# A minibinder against a staphylococcal ADP ribosyltransferase domain

The binder covers a largely helical surface of an ADP ribosyltransferase domain-containing protein from Staphylococcaceae. Nonpolar side chains lie among glutamates here, with loops at the edges.

Target sequence: MFRLKKWYLKQKGYFCRVGEKWDNSNLSHENIHSYVDRVLEYETETRRNGQPTEEYILASSGEKINEDLRSGTNDHKEILEVFDKYKVKEDITTYRTVSPRIYKLMEKNAKNLNGVDLFELGILHTSLIKGYESREEGYKLRVKVKKGTPAFYVGNLTGEESHYYEVIVVNNLKLKIISIEDYYINCEVV

Starting binder, 66 residues in three helices: MEPPSDQIFDLAIFVIKARFALERGLISPEEAARRINLGRAKIRAVADANGGFSPIFKEDRRRRRQ

Predicted complex (target, then binder):
Amino acid sequence: MFRLKKWYLKQKGYFCRVGEKWDNSNLSHENIHSYVDRVLEYETETRRNGQPTEEYILASSGEKINEDLRSGTNDHKEILEVFDKYKVKEDITTYRTVSPRIYKLMEKNAKNLNGVDLFELGILHTSLIKGYESREEGYKLRVKVKKGTPAFYVGNLTGEESHYYEVIVVNNLKLKIISIEDYYINCEVV
Amino acid sequence: MEPPSDQIFDLAIFVIKARFALERGLISPEEAARRINLGRAKIRAVADANGGFSPIFKEDRRRRRQ
Repeated sequence: MFRLKKWYLKQKGYFCRVGEKWDNSNLSHENIHSYVDRVLEYETETRRNGQPTEEYILASSGEKINEDLRSGTNDHKEILEVFDKYKVKEDITTYRTVSPRIYKLMEKNAKNLNGVDLFELGILHTSLIKGYESREEGYKLRVKVKKGTPAFYVGNLTGEESHYYEVIVVNNLKLKIISIEDYYINCEVV
Repeated sequence: MEPPSDQIFDLAIFVIKARFALERGLISPEEAARRINLGRAKIRAVADANGGFSPIFKEDRRRRRQ
């Protein structure tokens, strides 16, 4: 499936590498927390006054939200306003594996949009760390998220699984496929 | 029966909508407080019944990733 998709993308003229380094420079497990502080914003608390914070709810219940967003049955505009408080402070690269079903849906959503190859109606759950994005087979996205994109770090909120180093990016993200390298589909937010 | 994470999500949205309605002048401060207090009490009840928020949301994250 991944190899067939690479062939298809090559036929569409996406085989050339754009001249930018894709992976985050100088990111390691030793410096990840200072890196996050420099390039991202985040909420520090999972709870306030005995109640979960909106950021914790959003980060922890993404599947339920995304089912609604992708089907168009609920726009969830109230909780999605949380993204107005946060932005990416520098261009960063994040990683996400999507199932074939979700990938096809993203392609379908982009079908009549000039300059857009993939359109994710839901929140994009990603990892800062290459290889952490999924244990399952699927389409591996390497996404350049531009400075100013509404997004925030949730690795501190989503618990003791700190190895995920999760970043969630605002819903309705439009992506342009630039190249395929190292079994990743390289995308830029447009 | 919805998973506890979905129950908390729905209740959290109920609370957030009350805040939005207040900000837009659609309900009184007293009505907003009543709705928010009700939603928060129900959220605590779901959490108490399931050993706290962390077990509930950890299980949901596991399902998403697996």

All structures and binding effects here are computed, and none is measured. At the start, binder helix 1 lies against target I57, I65 and I79, helix 2 meets target Q51 and P52, and helix 3 reaches target S60 and T158. Each round changes two binder residues in the running best, so explanations for individual changes are inferences.

## Helix 3, the tail and the face of helix 1

Round 1 makes D60S and Q66Y, and the variant's predicted grip on the target is far tighter than before. In helix 3, D60 only grazes target S60 and S61, whereas the new serine hydrogen-bonds to the backbone of target S60. Neither tail residue at position 66 holds a steady contact. The binder shifts, bringing its I8 onto target I57 and its F9 onto target L58. A small, neutral side chain may let helix 3 settle better. Both changes carry forward.

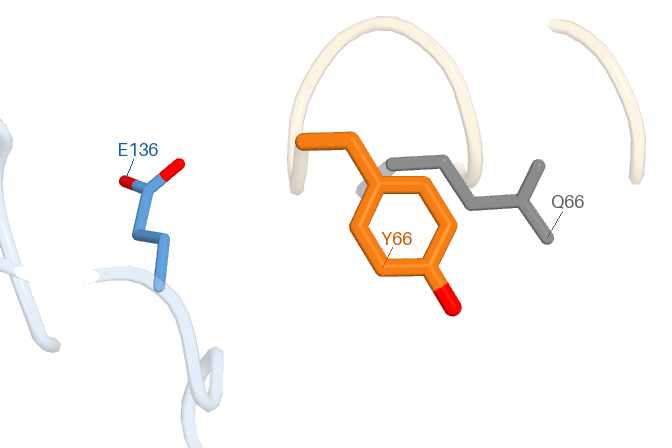
Q66Y near target E136, with the old side chain gray, the new one orange and the target's residues blue. In every panel, a dashed line is a polar contact in that particular model; the text follows the consensus of the predictions, so the two can differ.

Round 2, A12H with R61N, is worth a look because it is predicted to impair binding greatly. In helix 1, A12 fits against target E54, I57 and L58, and the larger histidine loses L58 as the pose shifts. In helix 3, asparagine gives up the salt bridge from R61 to target E161. Crowding and lost charge may both matter, and neither change is kept.

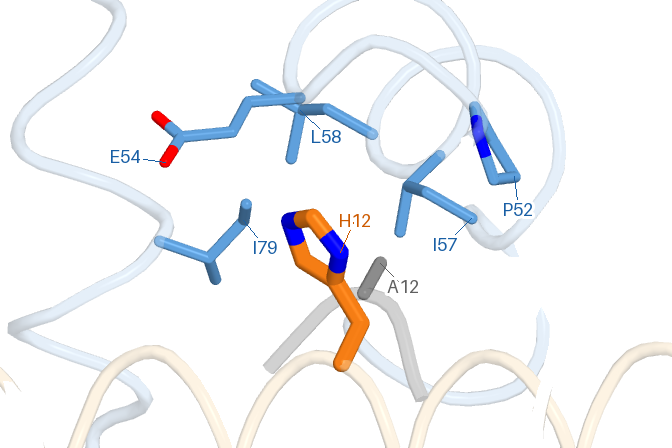
A12H with target E54, I57 and L58.

In round 3, F9I and I43F leave the design a far weaker predicted binder. F9 in helix 1 rests on target L58, S61, G62 and I65, and I43 in helix 2 on target Q51 and I57. One site loses a ring and the other gains one, but the variant cannot be placed reliably, so its contacts offer no explanation. The running best stands.

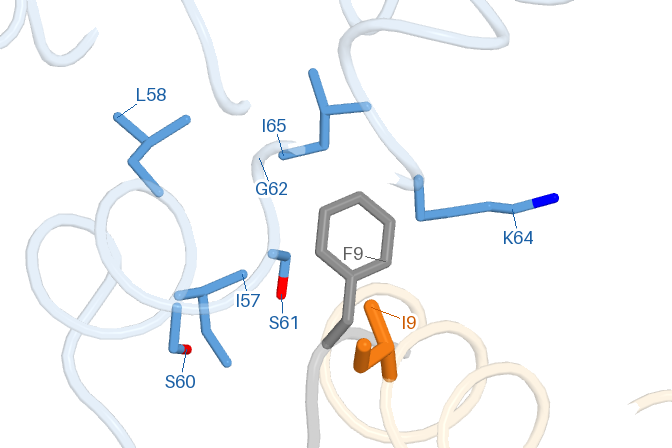
F9I with target L58, S61, G62 and I65.

Round 4 brings I16L and R19M, and computed affinity worsens sharply. In helix 1, I16 lies against target E54, L58 and V82, while R19 forms salt bridges with target E54 and E55. No dependable pose emerges. Leucine branches differently and methionine has no charge to pair with the glutamates, either of which could hurt. Both are dropped.

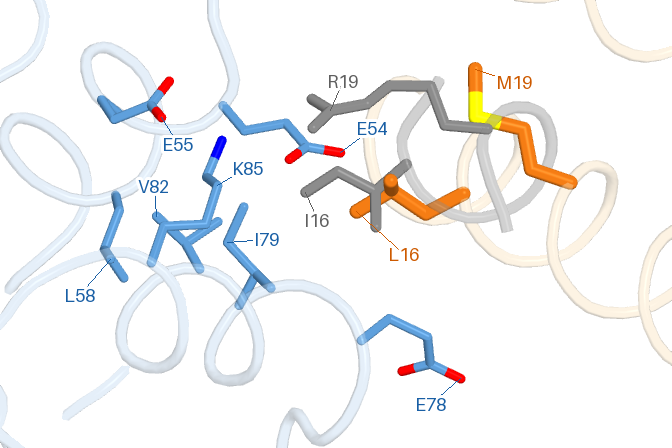
I16L and R19M with target E54, E55, L58 and V82.

In round 5, there is reason to expect that I8M and R61Y make binding much weaker. Methionine in helix 1 loses the contact I8 has with target I57. Tyrosine touches target T158 and hydrogen-bonds to target E166, but forfeits the salt bridge to target E161, and the binder shifts. A neutral hydrogen bond seems a poor substitute for charge here. Neither change stays.

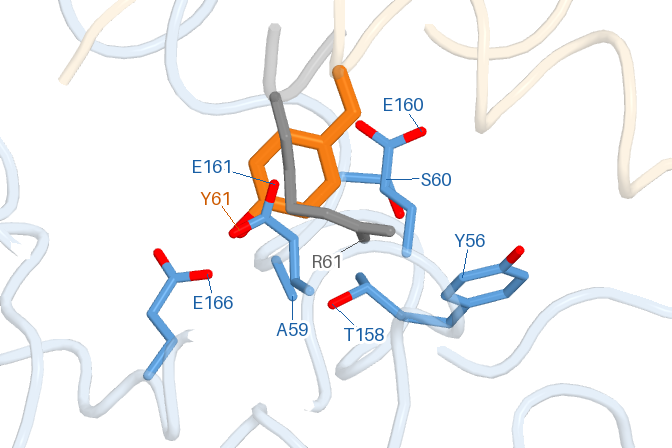
R61Y with target T158, E161 and E166.

Against the running best, round 6's F9T and Y66Q likely win on binding. Threonine keeps the phenylalanine's contacts with target G62 and I65, gives up target L58, and hydrogen-bonds to both the backbone and side chain of target S61. Its methyl and hydroxyl groups seem suited to this partly polar spot. The restored Q66 makes backbone hydrogen bonds to target S99 and R101, where tyrosine has no lasting contact. Either change could supply the gain, and both carry forward alongside D60S.

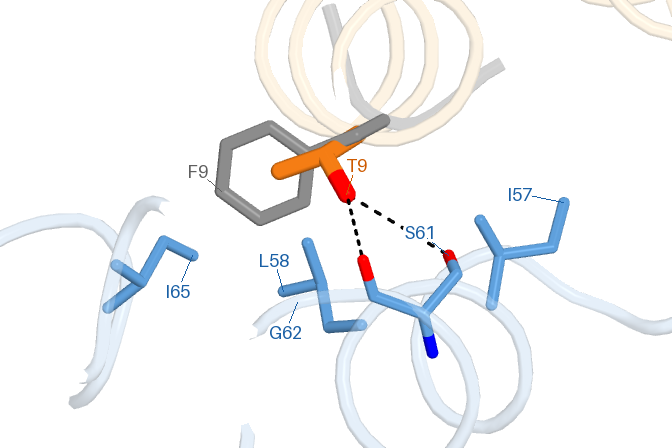
F9T with target S61, G62 and I65.

Round 7 makes D6A and T9L, and the modelled grip is far looser than before. Alanine in helix 1 loses the contact of D6 with target K64, and the salt bridge from binder D10 to that lysine also goes. Leucine reaches target I65 and I79 but has no hydroxyl for target S61. Nonpolar contact apparently fails to repay the polar losses, and the round 6 design stays.

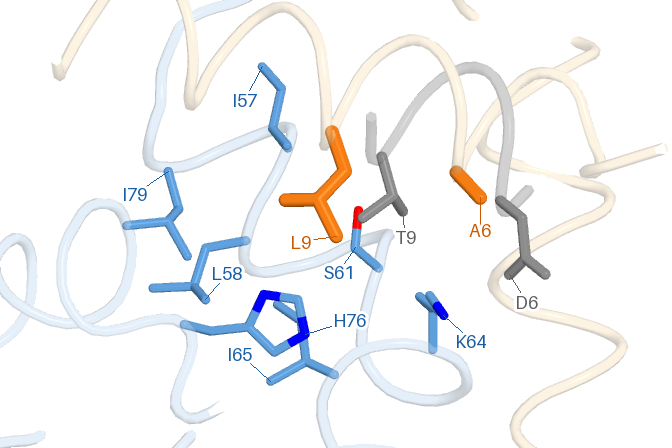
T9L and D6A with target S61, K64, I65 and I79.

## The target's Q51 loop and the helix that follows

Round 8, I8L with R44D, deserves a look because it severely impairs predicted binding. I8 sits on target I57 and S61, while R44 in helix 2 hydrogen-bonds to the backbone of target N49 and makes a backbone hydrogen bond with target Q51. The variant's placement is uncertain, but aspartate is much shorter than arginine and lacks its side-chain donors. Both changes are discarded.

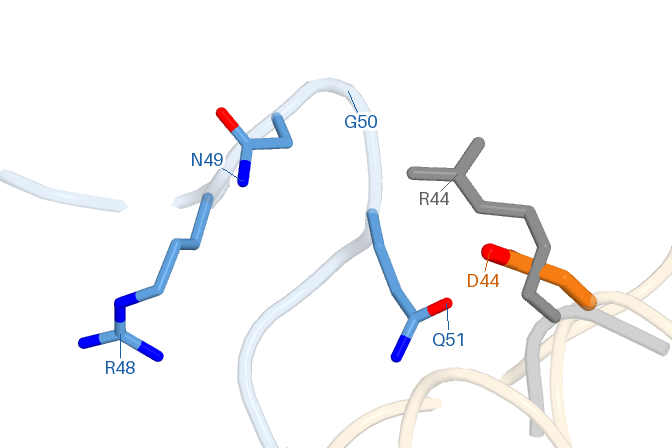
R44D laid onto the earlier pose, with target R48, N49, G50 and Q51.

In round 9, S5T and V15Y, both in helix 1, leave a much weaker binder by prediction. Position 5 only brushes the target with either residue. V15 rests on target E54, whereas tyrosine merely skims target Q51 and P52. The binder shifts, losing its I8 contacts and the bond from T9 to the backbone of target S61, which suggests the ring is too bulky. Neither change is kept.

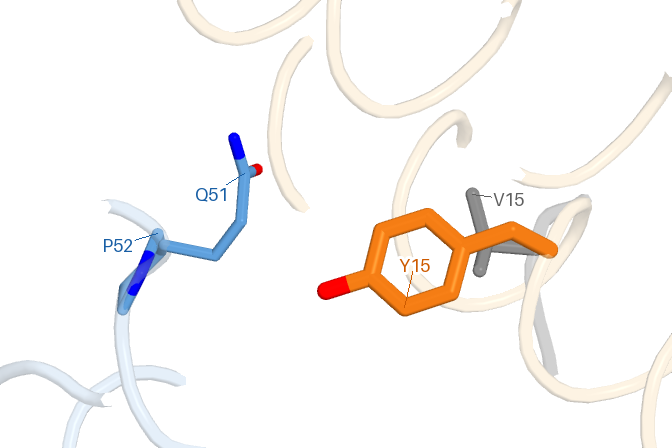
V15Y with target Q51 and P52, the old binder laid onto the new pose.

Round 10 brings R44E and F57K, and predicted affinity falls steeply. The first removes the arginine that holds the target's Q51 loop. The second removes a helix 3 ring that lies against target P52, S60, S61 and E160. With no trustworthy pose, losing these anchors is only a plausible cause. The running best is unchanged.

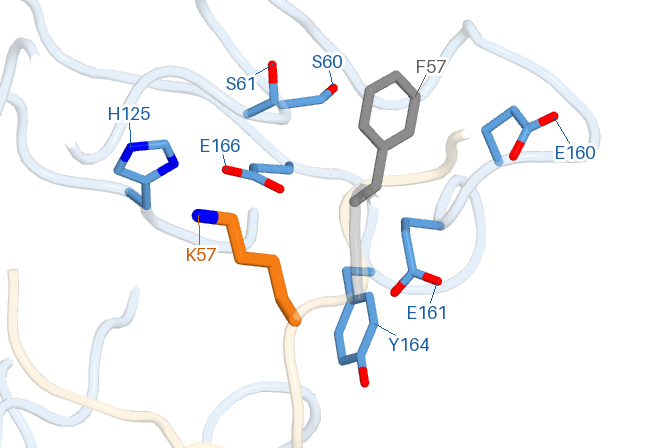
F57K laid onto the earlier pose, with target S60, S61, E160 and E161.

In round 11, R19N and R44H can be expected to make binding far weaker. Asparagine loses the salt bridges to target E54 and E55. Histidine bonds to the backbone of target G50 in place of the arginine's links to target N49 and Q51, and the pose shifts. Both sites may need arginine's reach, and position 19 its charge as well. The pair is set aside.

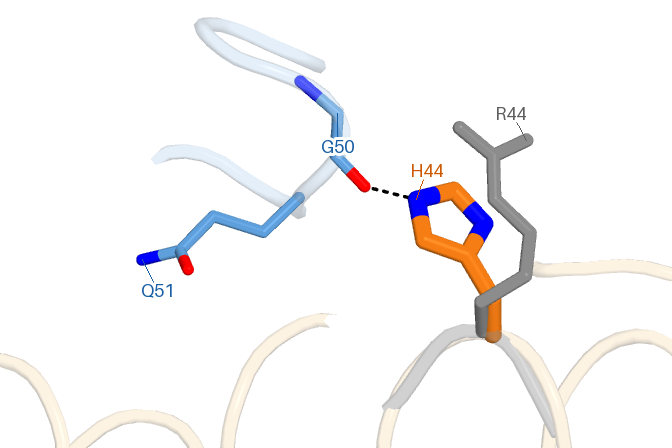
R44H with target G50 and Q51, the old binder laid onto the new pose.

## The flanks held by helices 2 and 3

Against the running best, round 12's S54D and S60A likely lose on binding by a wide margin. In helix 3, binder S54 makes a backbone hydrogen bond to target E160, and binder S60 touches target S61. Neither replacement keeps a steady contact, and the binder adopts a different pose. Aspartate may be repelled by the glutamate, while alanine removes a hydroxyl from a polar site. Both serines stay.

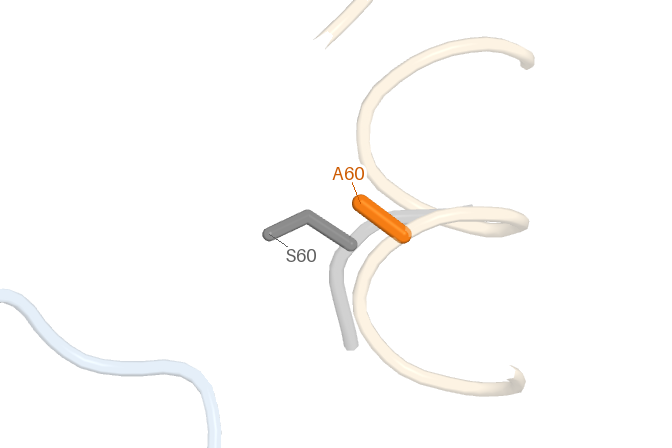
S60A, the old binder laid onto the new pose, with no target residue close enough to draw.

Round 13 makes F57H and R61I, and the computed grip is looser than before. Histidine trades the phenylalanine's broad packing for hydrogen bonds to target S60 and E161. Isoleucine touches target E161 but loses the arginine's salt bridges to target E161 and E166 and its contact with target Y164. Binder R64 picks up a salt bridge to target E166, which may cushion the loss. Neither change carries forward.

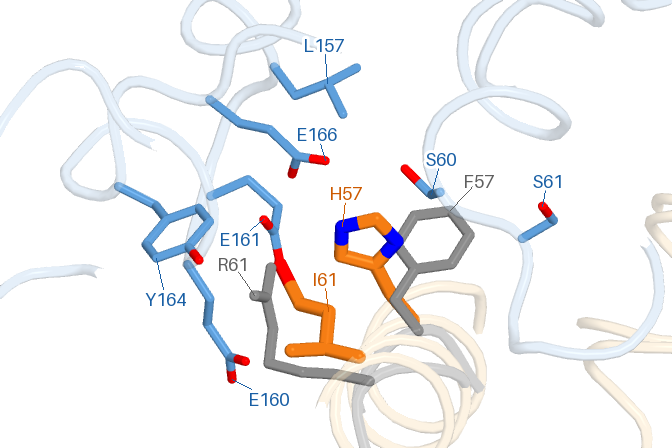
F57H and R61I with target S60, E161, Y164 and E166.

Round 14, I8F with R40V, merits attention because it is expected to impair binding heavily. R40 in helix 2, although close to the like-charged target R48, makes a salt bridge with target E54 and a backbone hydrogen bond with target Q51. Valine cannot form that bridge, and phenylalanine may overfill the I8 site on target I57 and S61. No reliable pose confirms either idea, and the running best holds.

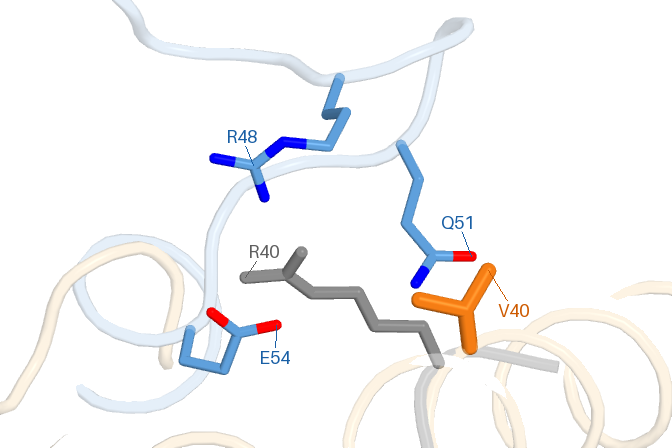
R40V laid onto the earlier pose, with target R48, Q51 and E54.

In round 15, F53D and S54A leave the design a far weaker binder as modelled. F53 in helix 3 covers target Q51 and P52, whereas aspartate pairs with target R47 in a different pose. A54 lacks the serine's backbone bond to target E160. A new salt bridge, it seems, need not compensate for a rearranged interface. Both changes are dropped.

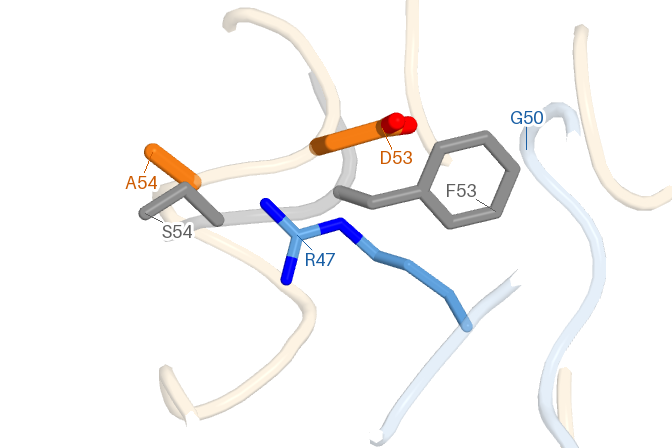
F53D and S54A with target R47 and G50, the old binder laid onto the new pose.

## The nonpolar centre and its rim

Round 16 brings I13K and S60E, and modelled affinity worsens greatly. I13 in helix 1 nestles against target I65 and I79, and binder S60 against target S61. The variant has no well-defined placement. Lysine would probably bury a charge among isoleucines, and glutamate would add bulk and negative charge near target E63. Neither is kept.

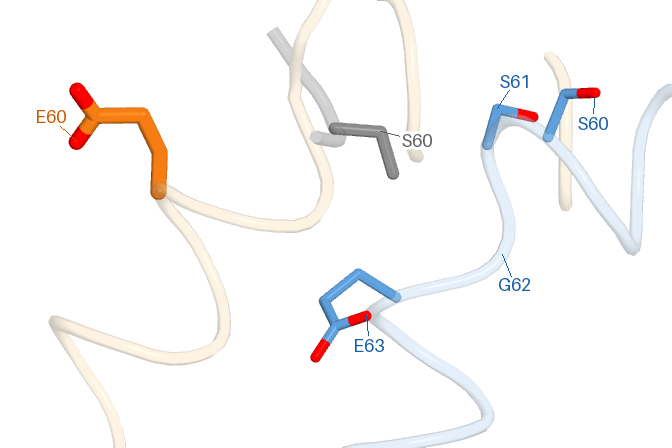
S60E laid onto the earlier pose, with target S60, S61, G62 and E63.

In round 17, there is reason to expect that F53I and R65K make binding weaker. Isoleucine meets target R47 instead of Q51 and P52, as aspartate does in round 15, suggesting that the ring helps hold helix 3 in register. Position 65, at the end of that helix, makes only glancing contact either way. The binder shifts and its I8 loses target I57 and S61. The running best stands.

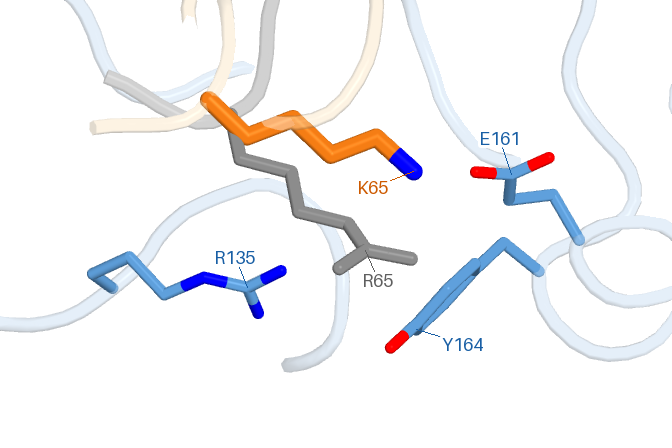
R65K with target R135, E161 and Y164, the old binder laid onto the new pose.

Against the running best, round 18's D6N and A12Y likely lose heavily on binding. Asparagine removes a negative charge beside target K64, and tyrosine puts a large ring where A12 fits against target E54, I57 and L58. The pose is uncertain, but crowding would also fit the histidine result in round 2. Both changes are discarded.

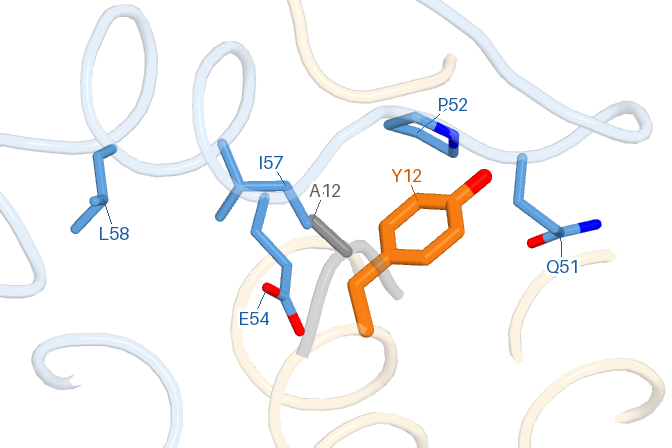
A12Y with target E54, I57 and L58.

## The whole interface

The overall best is the round 6 design, predicted to bind far better than the start. It carries F9T and D60S, with position 66 back at glutamine.

Final sequence: MEPPSDQITDLAIFVIKARFALERGLISPEEAARRINLGRAKIRAVADANGGFSPIFKESRRRRRQ

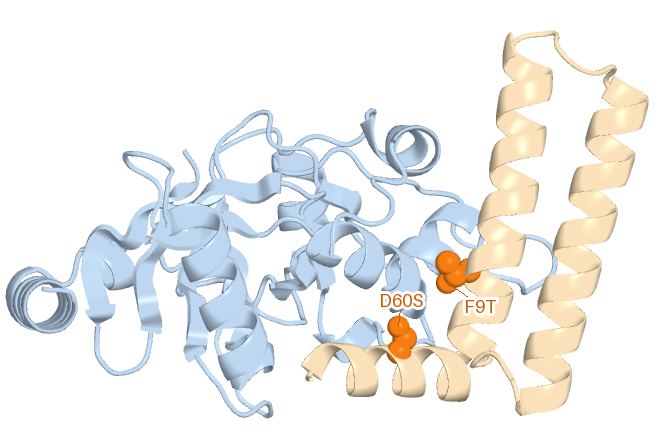
The final complex, with the target pale blue, the binder pale orange and the side chains that differ from the start as orange spheres.

Although paired changes leave each residue's share uncertain, the predictions favor a compact nonpolar face on helix 1. Binder I8, A12, I13 and I16 cover target I57, L58, I65, I79 and V82, with position 12 kept small and V15 alongside. Near target S61 they favor small hydroxyl side chains, threonine at binder position 9 and serine at 60. In helix 3 they favor phenylalanines at 53 and 57 over target P52, and serine at 54 beside target E160.

Around this centre, the predictions favor complementary charge and long hydrogen-bond donors: binder R19 and R40 for target E54, binder R61 for target E161 and E166, binder R44 for the target's Q51 loop, and binder D6 and D10 beside target K64. They argue against rings at binder positions 8, 12 and 15, a charge at 13, acids at 44, 53, 54 and 60, and neutral replacements for those arginines.